Design review: a minibinder against a bacterial YCII-related domain-containing protein

Target, a bacterial YCII-related domain-containing protein: MHRKIKLIWDFRGPAASKTAEHHEKHLKEYIAIEKLTLDITGFQDINEMYSIAFMVVEEADMIAVRDALKPHRGEVYSDQ

Starting minibinder, 65 residues: MNEDDLSIEELLALIEEELEAYGDEHIEKDGNIFIVKLPGKELVAWDKEGLREAYKYIKEKRKQS

Modelled complex:
């Protein structure tokens, strides 16, 4: 069974929300350029000083994306 | 010292120690990644920074218990 991994970037400070939004745009561009099979990204404001950006990858692609984009952490991603 | 100076093996031992309260298998090594199994969430780490973040997450969750 192949797991999907949610790769997460944390952004803190007064510009966190705008930085996270901008980072998600880079993630979408990376997916398109590298022709990754999953196109699941987003950004989320946690509070006024903390936001995240994320992308979901197939487990097989995780190492290459990790090395290229340097996410801060990950979680196993569940969908149907 | 501080957690920044620990080896991967030392961080894994700290994580396992914190997770004993949750019961069964806590950490699965799968190729070059570690999967840290928590109730309702599985964290993924692949280097010392990731393991430090997992450890901090677990300690924070324990404080809420």
């Amino acid at each position: 069974m192949h797991r999907k991994i949610k790769l997460i970037w944390d952004f803190r400070g007064p510009a966190a929300s705008k930085t996270a939004e901008h980072h998600e745009k880079h993630l979408k561009e990376y997916i398109a350029i590298e022709k990754l099979t999953l196109d699941i990204t987003g950004f989320q404001d946690i509070n006024e000083m903390y936001s995240i950006a994320f992308m979901v990858v197939e487990e097989a692609d995780m190492i290459a994306v990790r090395d290229a984009l340097k996410p801060h952490r990950g979680e196993v991603y569940s969908d149907q | 010292m501080n957690e920044d100076d620990l080896s991967i093996e030392e961080l894994l031992a700290l994580i396992e120690e914190e997770l004993e309260a949750y019961g069964d298998e806590h950490i699965e090594k799968d190729g070059n990644i570690f999967i840290v199994k928590l109730p309702g969430k599985e964290l993924v780490a692949w280097d010392k920074e990731g393991l430090r973040e997992a450890y901090k997450y677990i300690k924070e969750k324990r404080k809420q218990s």

The site centers on a target strand running from His72 to Val76. The binder's third strand pairs with it through backbone hydrogen bonds, from Glu42 to target Val76 and from Val44 to target Gly74. Binder Trp46 nestles among target Leu7, Met62, Arg66, Pro71, Arg73 and Gly74. Salt bridges join binder Lys41 to target Glu75, and binder Glu28 and Asp30 to target Arg3. None of these binders has been made or tested; all structures and binding effects are predictions.

The first design puts valine in place of binder Ile35, which rests against target Arg3, and histidine in place of Leu43, which grazes target Gly74 and Glu75. It underperforms the starting design in silico. No reliable binding mode emerges, so contacts cannot explain the result, though both substitutions reduce hydrophobic surface near the interface.

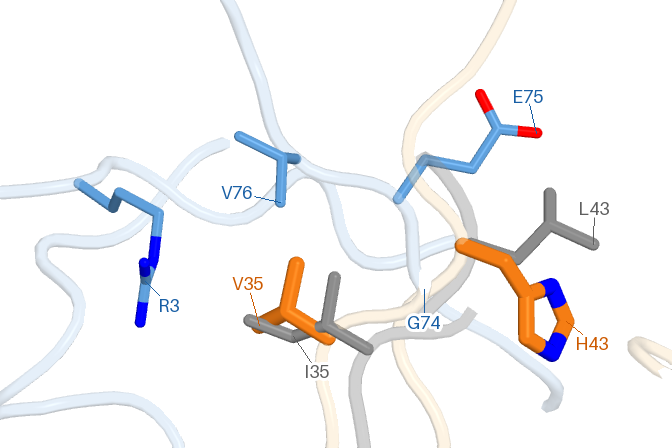
Valine in place of Ile35 and histidine in place of Leu43, with old side chains gray, new ones orange, and target Arg3, Gly74, Glu75 and Val76 blue. In every panel, a dashed line is a polar contact in that particular model; the text counts only contacts that most of the models share.

Valine in place of binder Ile35 comes next with phenylalanine in place of Glu42, the strand partner of target Val76. Predicted binding is much weaker than for the starting design, and the binder's placement is uncertain. Phenylalanine can make the same backbone hydrogen bonds, so any harm from it probably involves its bulk or the lost charge.

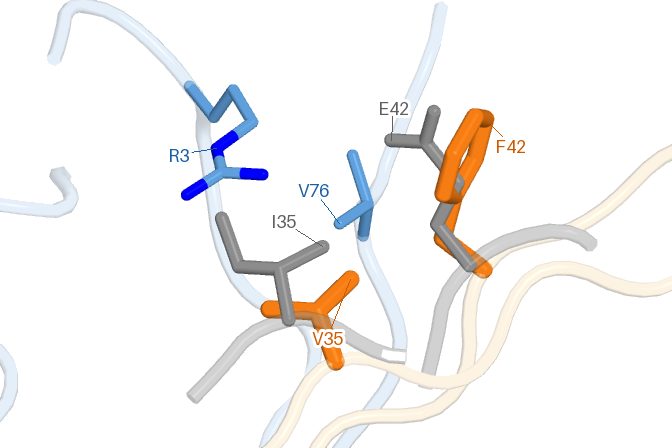
Phenylalanine in place of Glu42 and valine in place of Ile35, with target Arg3 and Val76.

Another design gives the binder tyrosine in place of Leu11, aspartate in place of Glu28, arginine in place of Trp46 and glutamate in place of Leu51. Glu28 pairs with target Arg3, Trp46 covers the patch around target Met62, and neither leucine has a steady target contact. The set is predicted to destabilize the complex greatly. No dependable pose results. Arginine plausibly suits a partly hydrophobic patch flanked by arginines poorly, although replacing the leucines could also disturb the binder's fold.

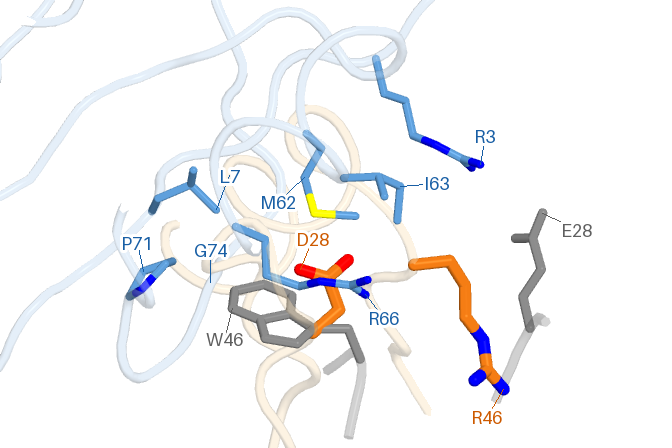
Arginine in place of Trp46 and aspartate in place of Glu28, overlaid on the earlier pose near target Arg3, Leu7, Met62 and Arg66.

Again from the starting design, the binder takes glutamate in place of Ile33, which leans on target Met62 from the second strand, and serine in place of Glu53, a second-helix residue with no regular target partner. Predicted binding is stronger, and this becomes the best design so far. The binder shifts, and Glu33 takes over the salt bridge to target Arg3 from Glu28 and Asp30, despite lying near target Glu59. Ser53 hydrogen-bonds to target Asp10 and Arg73 and touches target His72, while binder Tyr57 settles against that same arginine. A small, neutral hydroxyl probably lets the helix approach, but either substitution could drive the gain.

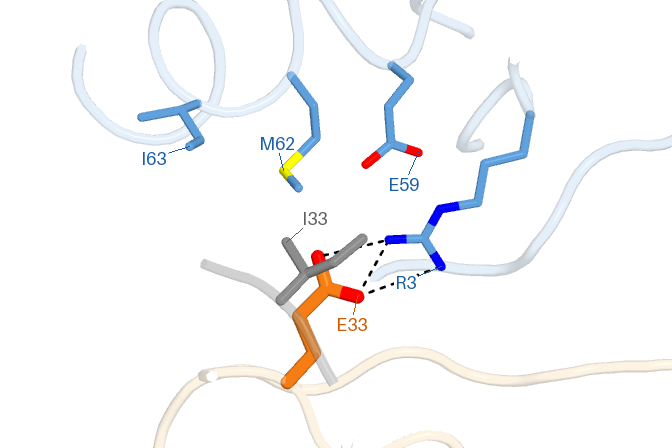
Glutamate in place of Ile33, with target Arg3, Glu59, Met62 and Ile63.

On that binder come isoleucine in place of Glu3, aspartate in place of Asn32, threonine in place of Glu49 and arginine in place of Lys56. The first two are loop positions without steady target contacts; Glu49 brushes target His72, and Lys56 lies against the like-charged target Arg12. This design outperforms its parent in silico, and all four substitutions carry forward. Thr49 sits more fully against target His72, to which binder Gly50 gains a backbone hydrogen bond. Asp32 just reaches target Arg66, and Arg56 keeps the lysine's contacts. Closer seating of the helix is a plausible cause.

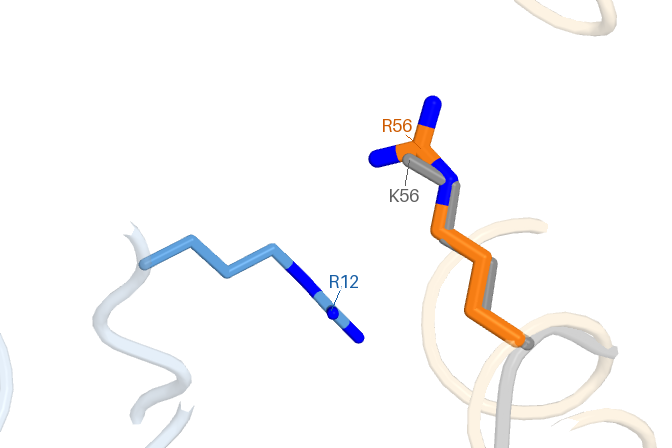
Arginine in place of Lys56, with target Arg12.

The next binder has isoleucine in place of Glu33, glutamate in place of Thr49, valine in place of Leu51 and asparagine in place of Ser53. Leu51 has no lasting target contact, while the others engage target Arg3, His72, and the Asp10 and Arg73 pair, respectively. The combination is predicted to weaken binding and is dropped. The pose shifts, Ile33 meets target Met62 and Ile63, and binder Glu28 regains target Arg3. Binder positions 49 and 53 disengage, Gly50 loses its hydrogen bond, and Glu60 loses a salt bridge to target Arg12. The regained contacts apparently do not make up for loosening the helix.

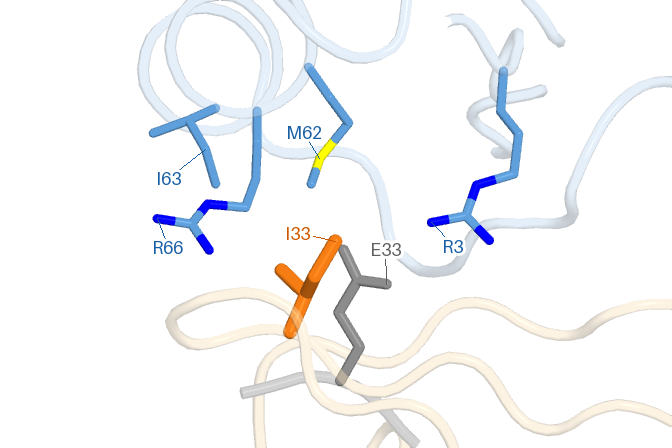
Isoleucine in place of Glu33, with target Arg3, Met62, Ile63 and Arg66.

Proline in place of binder Leu43, which now rests on target Glu75, is paired with lysine in place of Gln64, which skims target Ile46. The pair is predicted to be very harmful. The complex is too uncertain to read, but proline lacks an amide hydrogen and restricts the backbone, so it may distort the pairing strand.

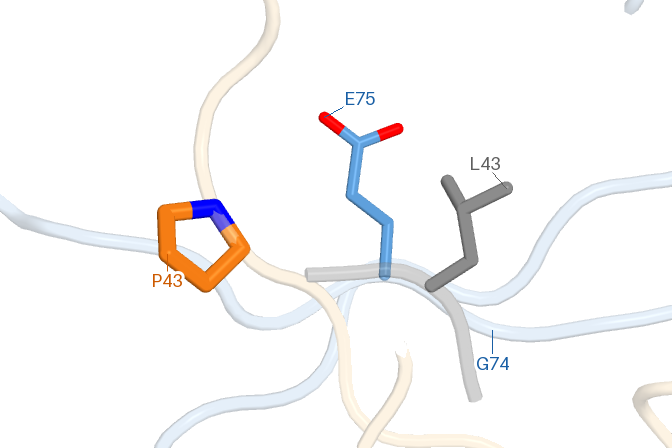
Proline in place of Leu43, overlaid on the earlier pose with target Gly74 and Glu75.

Glutamate in place of Lys29, in the binder's first strand, and aspartate in place of Gly40, in a loop, alter positions with no steady hold on the target. They are predicted to stabilize the complex, giving a new best design so far. Neither new residue engages the target. Elsewhere, binder Ser53 regains contact with target His72, binder Glu60 hydrogen-bonds to target Asn47, and binder Trp46 loses touch with target Pro71. Added negative charge may suit this arginine-rich site, but the contacts offer no direct explanation.

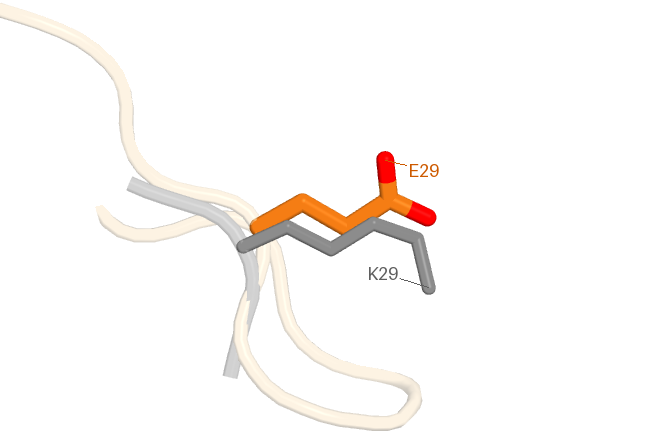
Glutamate in place of Lys29, with no target residue close enough to draw.

The following design puts glutamate in place of binder Ser53, the partner of target Asp10, His72 and Arg73, and isoleucine in place of Gln64, which here hydrogen-bonds to the backbone of target Ile46. Predicted binding is weaker than for the best design so far. Glu53 forms a salt bridge with target Arg12 but presses against the like-charged target Asp10. Ile64 makes no steady contact, and binder Tyr57 comes off target Arg73. Repulsion and lost hydrogen bonds probably outweigh the new bridge.

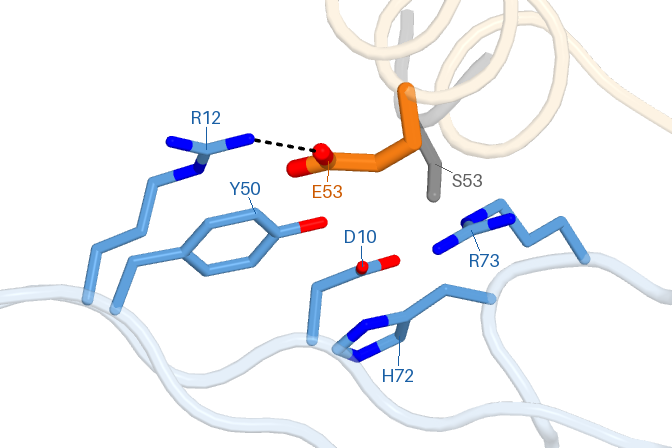
Glutamate in place of Ser53, with target Asp10, Arg12, Tyr50, His72 and Arg73.

Aspartate then goes in place of both binder Glu42, beside target Val76, and binder Ser53, beside target Asp10 and Arg73. This design underperforms by a wide margin in silico. It finds no convincing pose. A carboxylate at position 53 may again repel target Asp10, and aspartate's low preference for strands could add a cost at position 42.

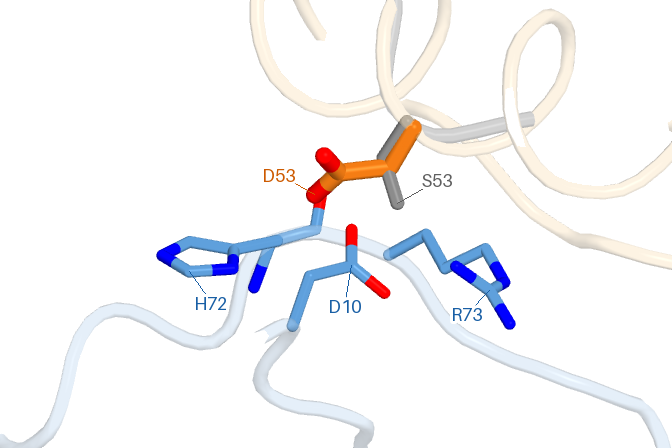
Aspartate in place of Ser53, overlaid on the earlier pose with target Asp10, His72 and Arg73.

Another binder carries arginine in place of Glu33, glutamate in place of Lys41, isoleucine in place of Leu43 and threonine in place of Val44. Glu33 and Lys41 form salt bridges with target Arg3 and Glu75, respectively, and the other two lie along target Gly74 and Glu75. Predicted binding is far weaker. No trustworthy contacts are available, but both charge reversals would turn an attraction into a repulsion, so the milder strand substitutions cannot be judged separately.

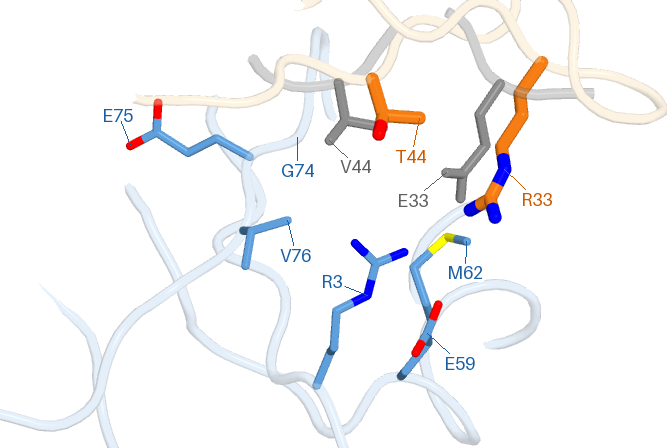
Threonine in place of Val44 and arginine in place of Glu33, near target Arg3, Glu59, Gly74 and Glu75.

Lysine in place of binder Leu43, lightly touching target Gly74 and Glu75, comes with asparagine in place of Gln64, the partner of target Ile46. Together they are predicted to weaken binding sharply. The binding mode is unresolved. Leucine may support the strand more than its light contacts suggest, or the shorter amide may fall short of the target backbone.

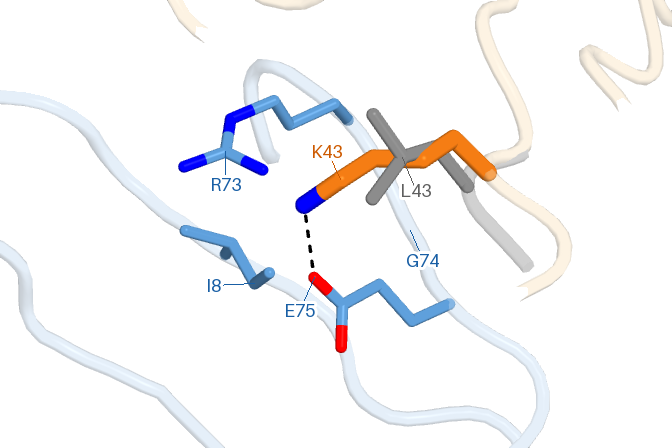
Lysine in place of Leu43, with target Ile8, Arg73, Gly74 and Glu75.

The binder next receives aspartate in place of Glu33, alanine in place of Ser53, asparagine in place of Tyr57 and glutamate in place of Gln64. Between them, the old residues contact target Arg3, Asp10, Ile46, His72 and Arg73. In silico, the design severely underperforms the best design so far, and its position on the target is unclear. Alanine lacks serine's hydroxyl and asparagine lacks tyrosine's ring, so the helix may lose its grip on target Arg73, though no single cause is isolated.

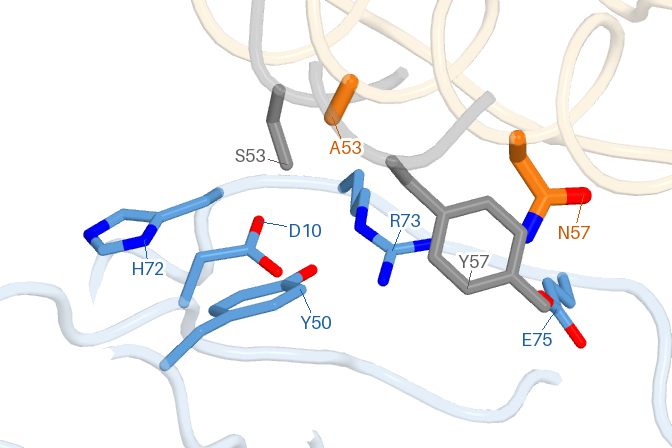
Alanine in place of Ser53 and asparagine in place of Tyr57, near target Asp10, His72 and Arg73.

Phenylalanine in place of Glu42 and alanine in place of Val44 change the binder residues that pair with target Val76 and Gly74. The predicted effect is a large destabilization of the complex, with no well-defined arrangement. Alanine offers less packing surface and favors strands less than valine, but phenylalanine at position 42 has now appeared in two poor designs and is also suspect.

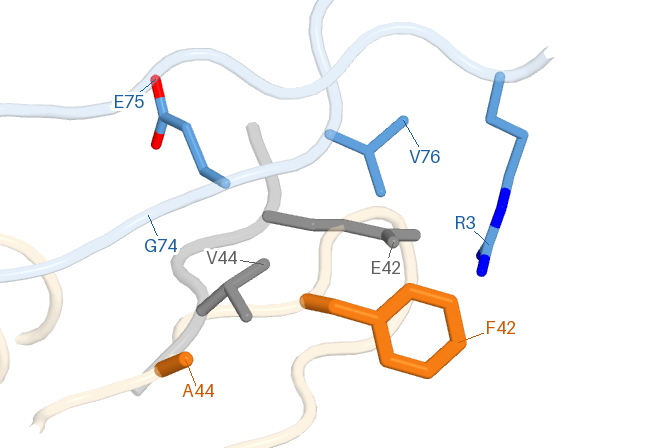
Alanine in place of Val44 and phenylalanine in place of Glu42, with target Arg3, Gly74, Glu75 and Val76.

Tyrosine in place of binder Lys41 and glutamate in place of Leu43 alter two neighbors of target Glu75, one salt-bridged to it and one in glancing contact. These substitutions are predicted to be strongly harmful. The binder cannot be placed reliably, but removing a positive charge and adding a negative one beside target Glu75 is a likely liability.

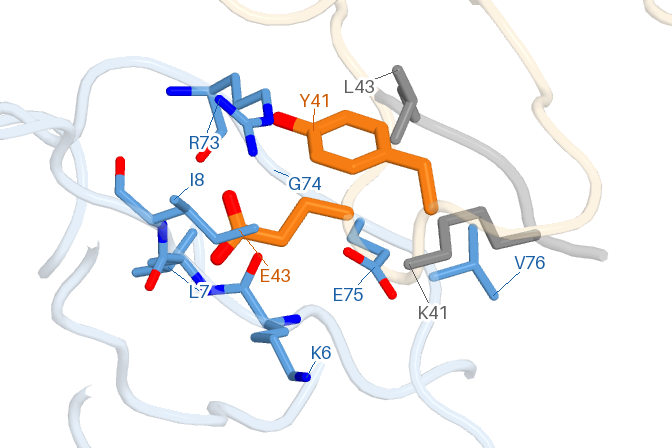
Glutamate in place of Leu43 and tyrosine in place of Lys41, overlaid on the earlier pose near target Lys6, Ile8, Gly74 and Glu75.

Isoleucine in place of Val36, in the binder's second strand, accompanies lysine in place of Pro39, in the following loop. Neither old residue consistently touches the target. The pair is predicted to strengthen binding over the best design so far and is kept. The new residues also lack steady target contacts, while binder Val44 loses contact with target Glu75 and binder Glu60 loses its hydrogen bond to target Asn47. These changes do not explain the gain, which may arise within the binder's own fold.

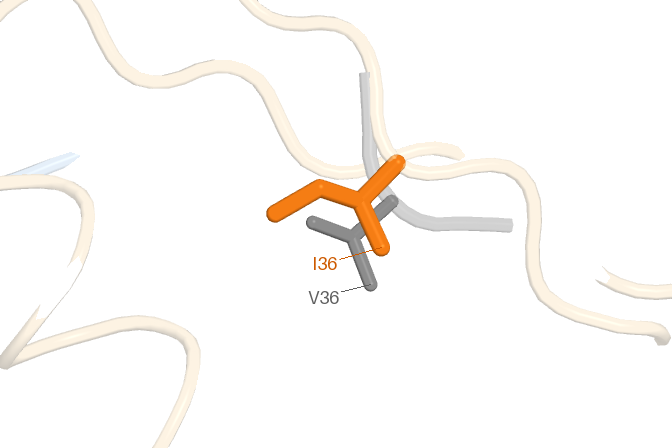
Isoleucine in place of Val36, with no target residue close enough to draw.

That design is the best overall and far outperforms the start in silico, with a confidently modelled interface. Its new residues are Ile3, Glu29, Asp32, Glu33, Ile36, Lys39, Asp40, Thr49, Ser53 and Arg56.

Final minibinder: MNIDDLSIEELLALIEEELEAYGDEHIEEDGDEFIIKLKDKELVAWDKTGLRSAYRYIKEKRKQS

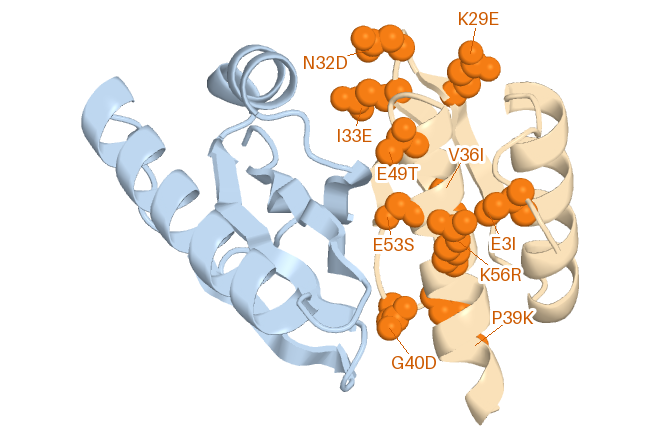
The final complex, with the target pale blue, the binder pale orange and side chains that differ from the start as orange spheres.

The predictions favor a binder that retains its pairing strand, with Glu42 and Val44 bonded to the backbone of target Val76 and Gly74, leucine between them, and the large aromatic Trp46 against target Leu7, Met62 and Arg66. They also favor a closely seated second helix: compact Thr49 and Gly50 at target His72, a small hydroxyl at position 53 for target Asp10 and Arg73, and Tyr57 against that arginine. Complementary charges surround this core, with binder Asp32, Glu33 and Glu60 meeting target Arg66, Arg3 and Arg12, and binder Lys41 meeting target Glu75.

The predictions disfavor designs that reverse the charges at binder positions 33 and 41, put an acid beside target Asp10, or replace Ser53, Trp46 or residues 41 to 44 of the binder. Every design that replaces binder Gln64 also underperforms in silico. Because the substitutions always come in groups, these preferences for individual residues remain inferences.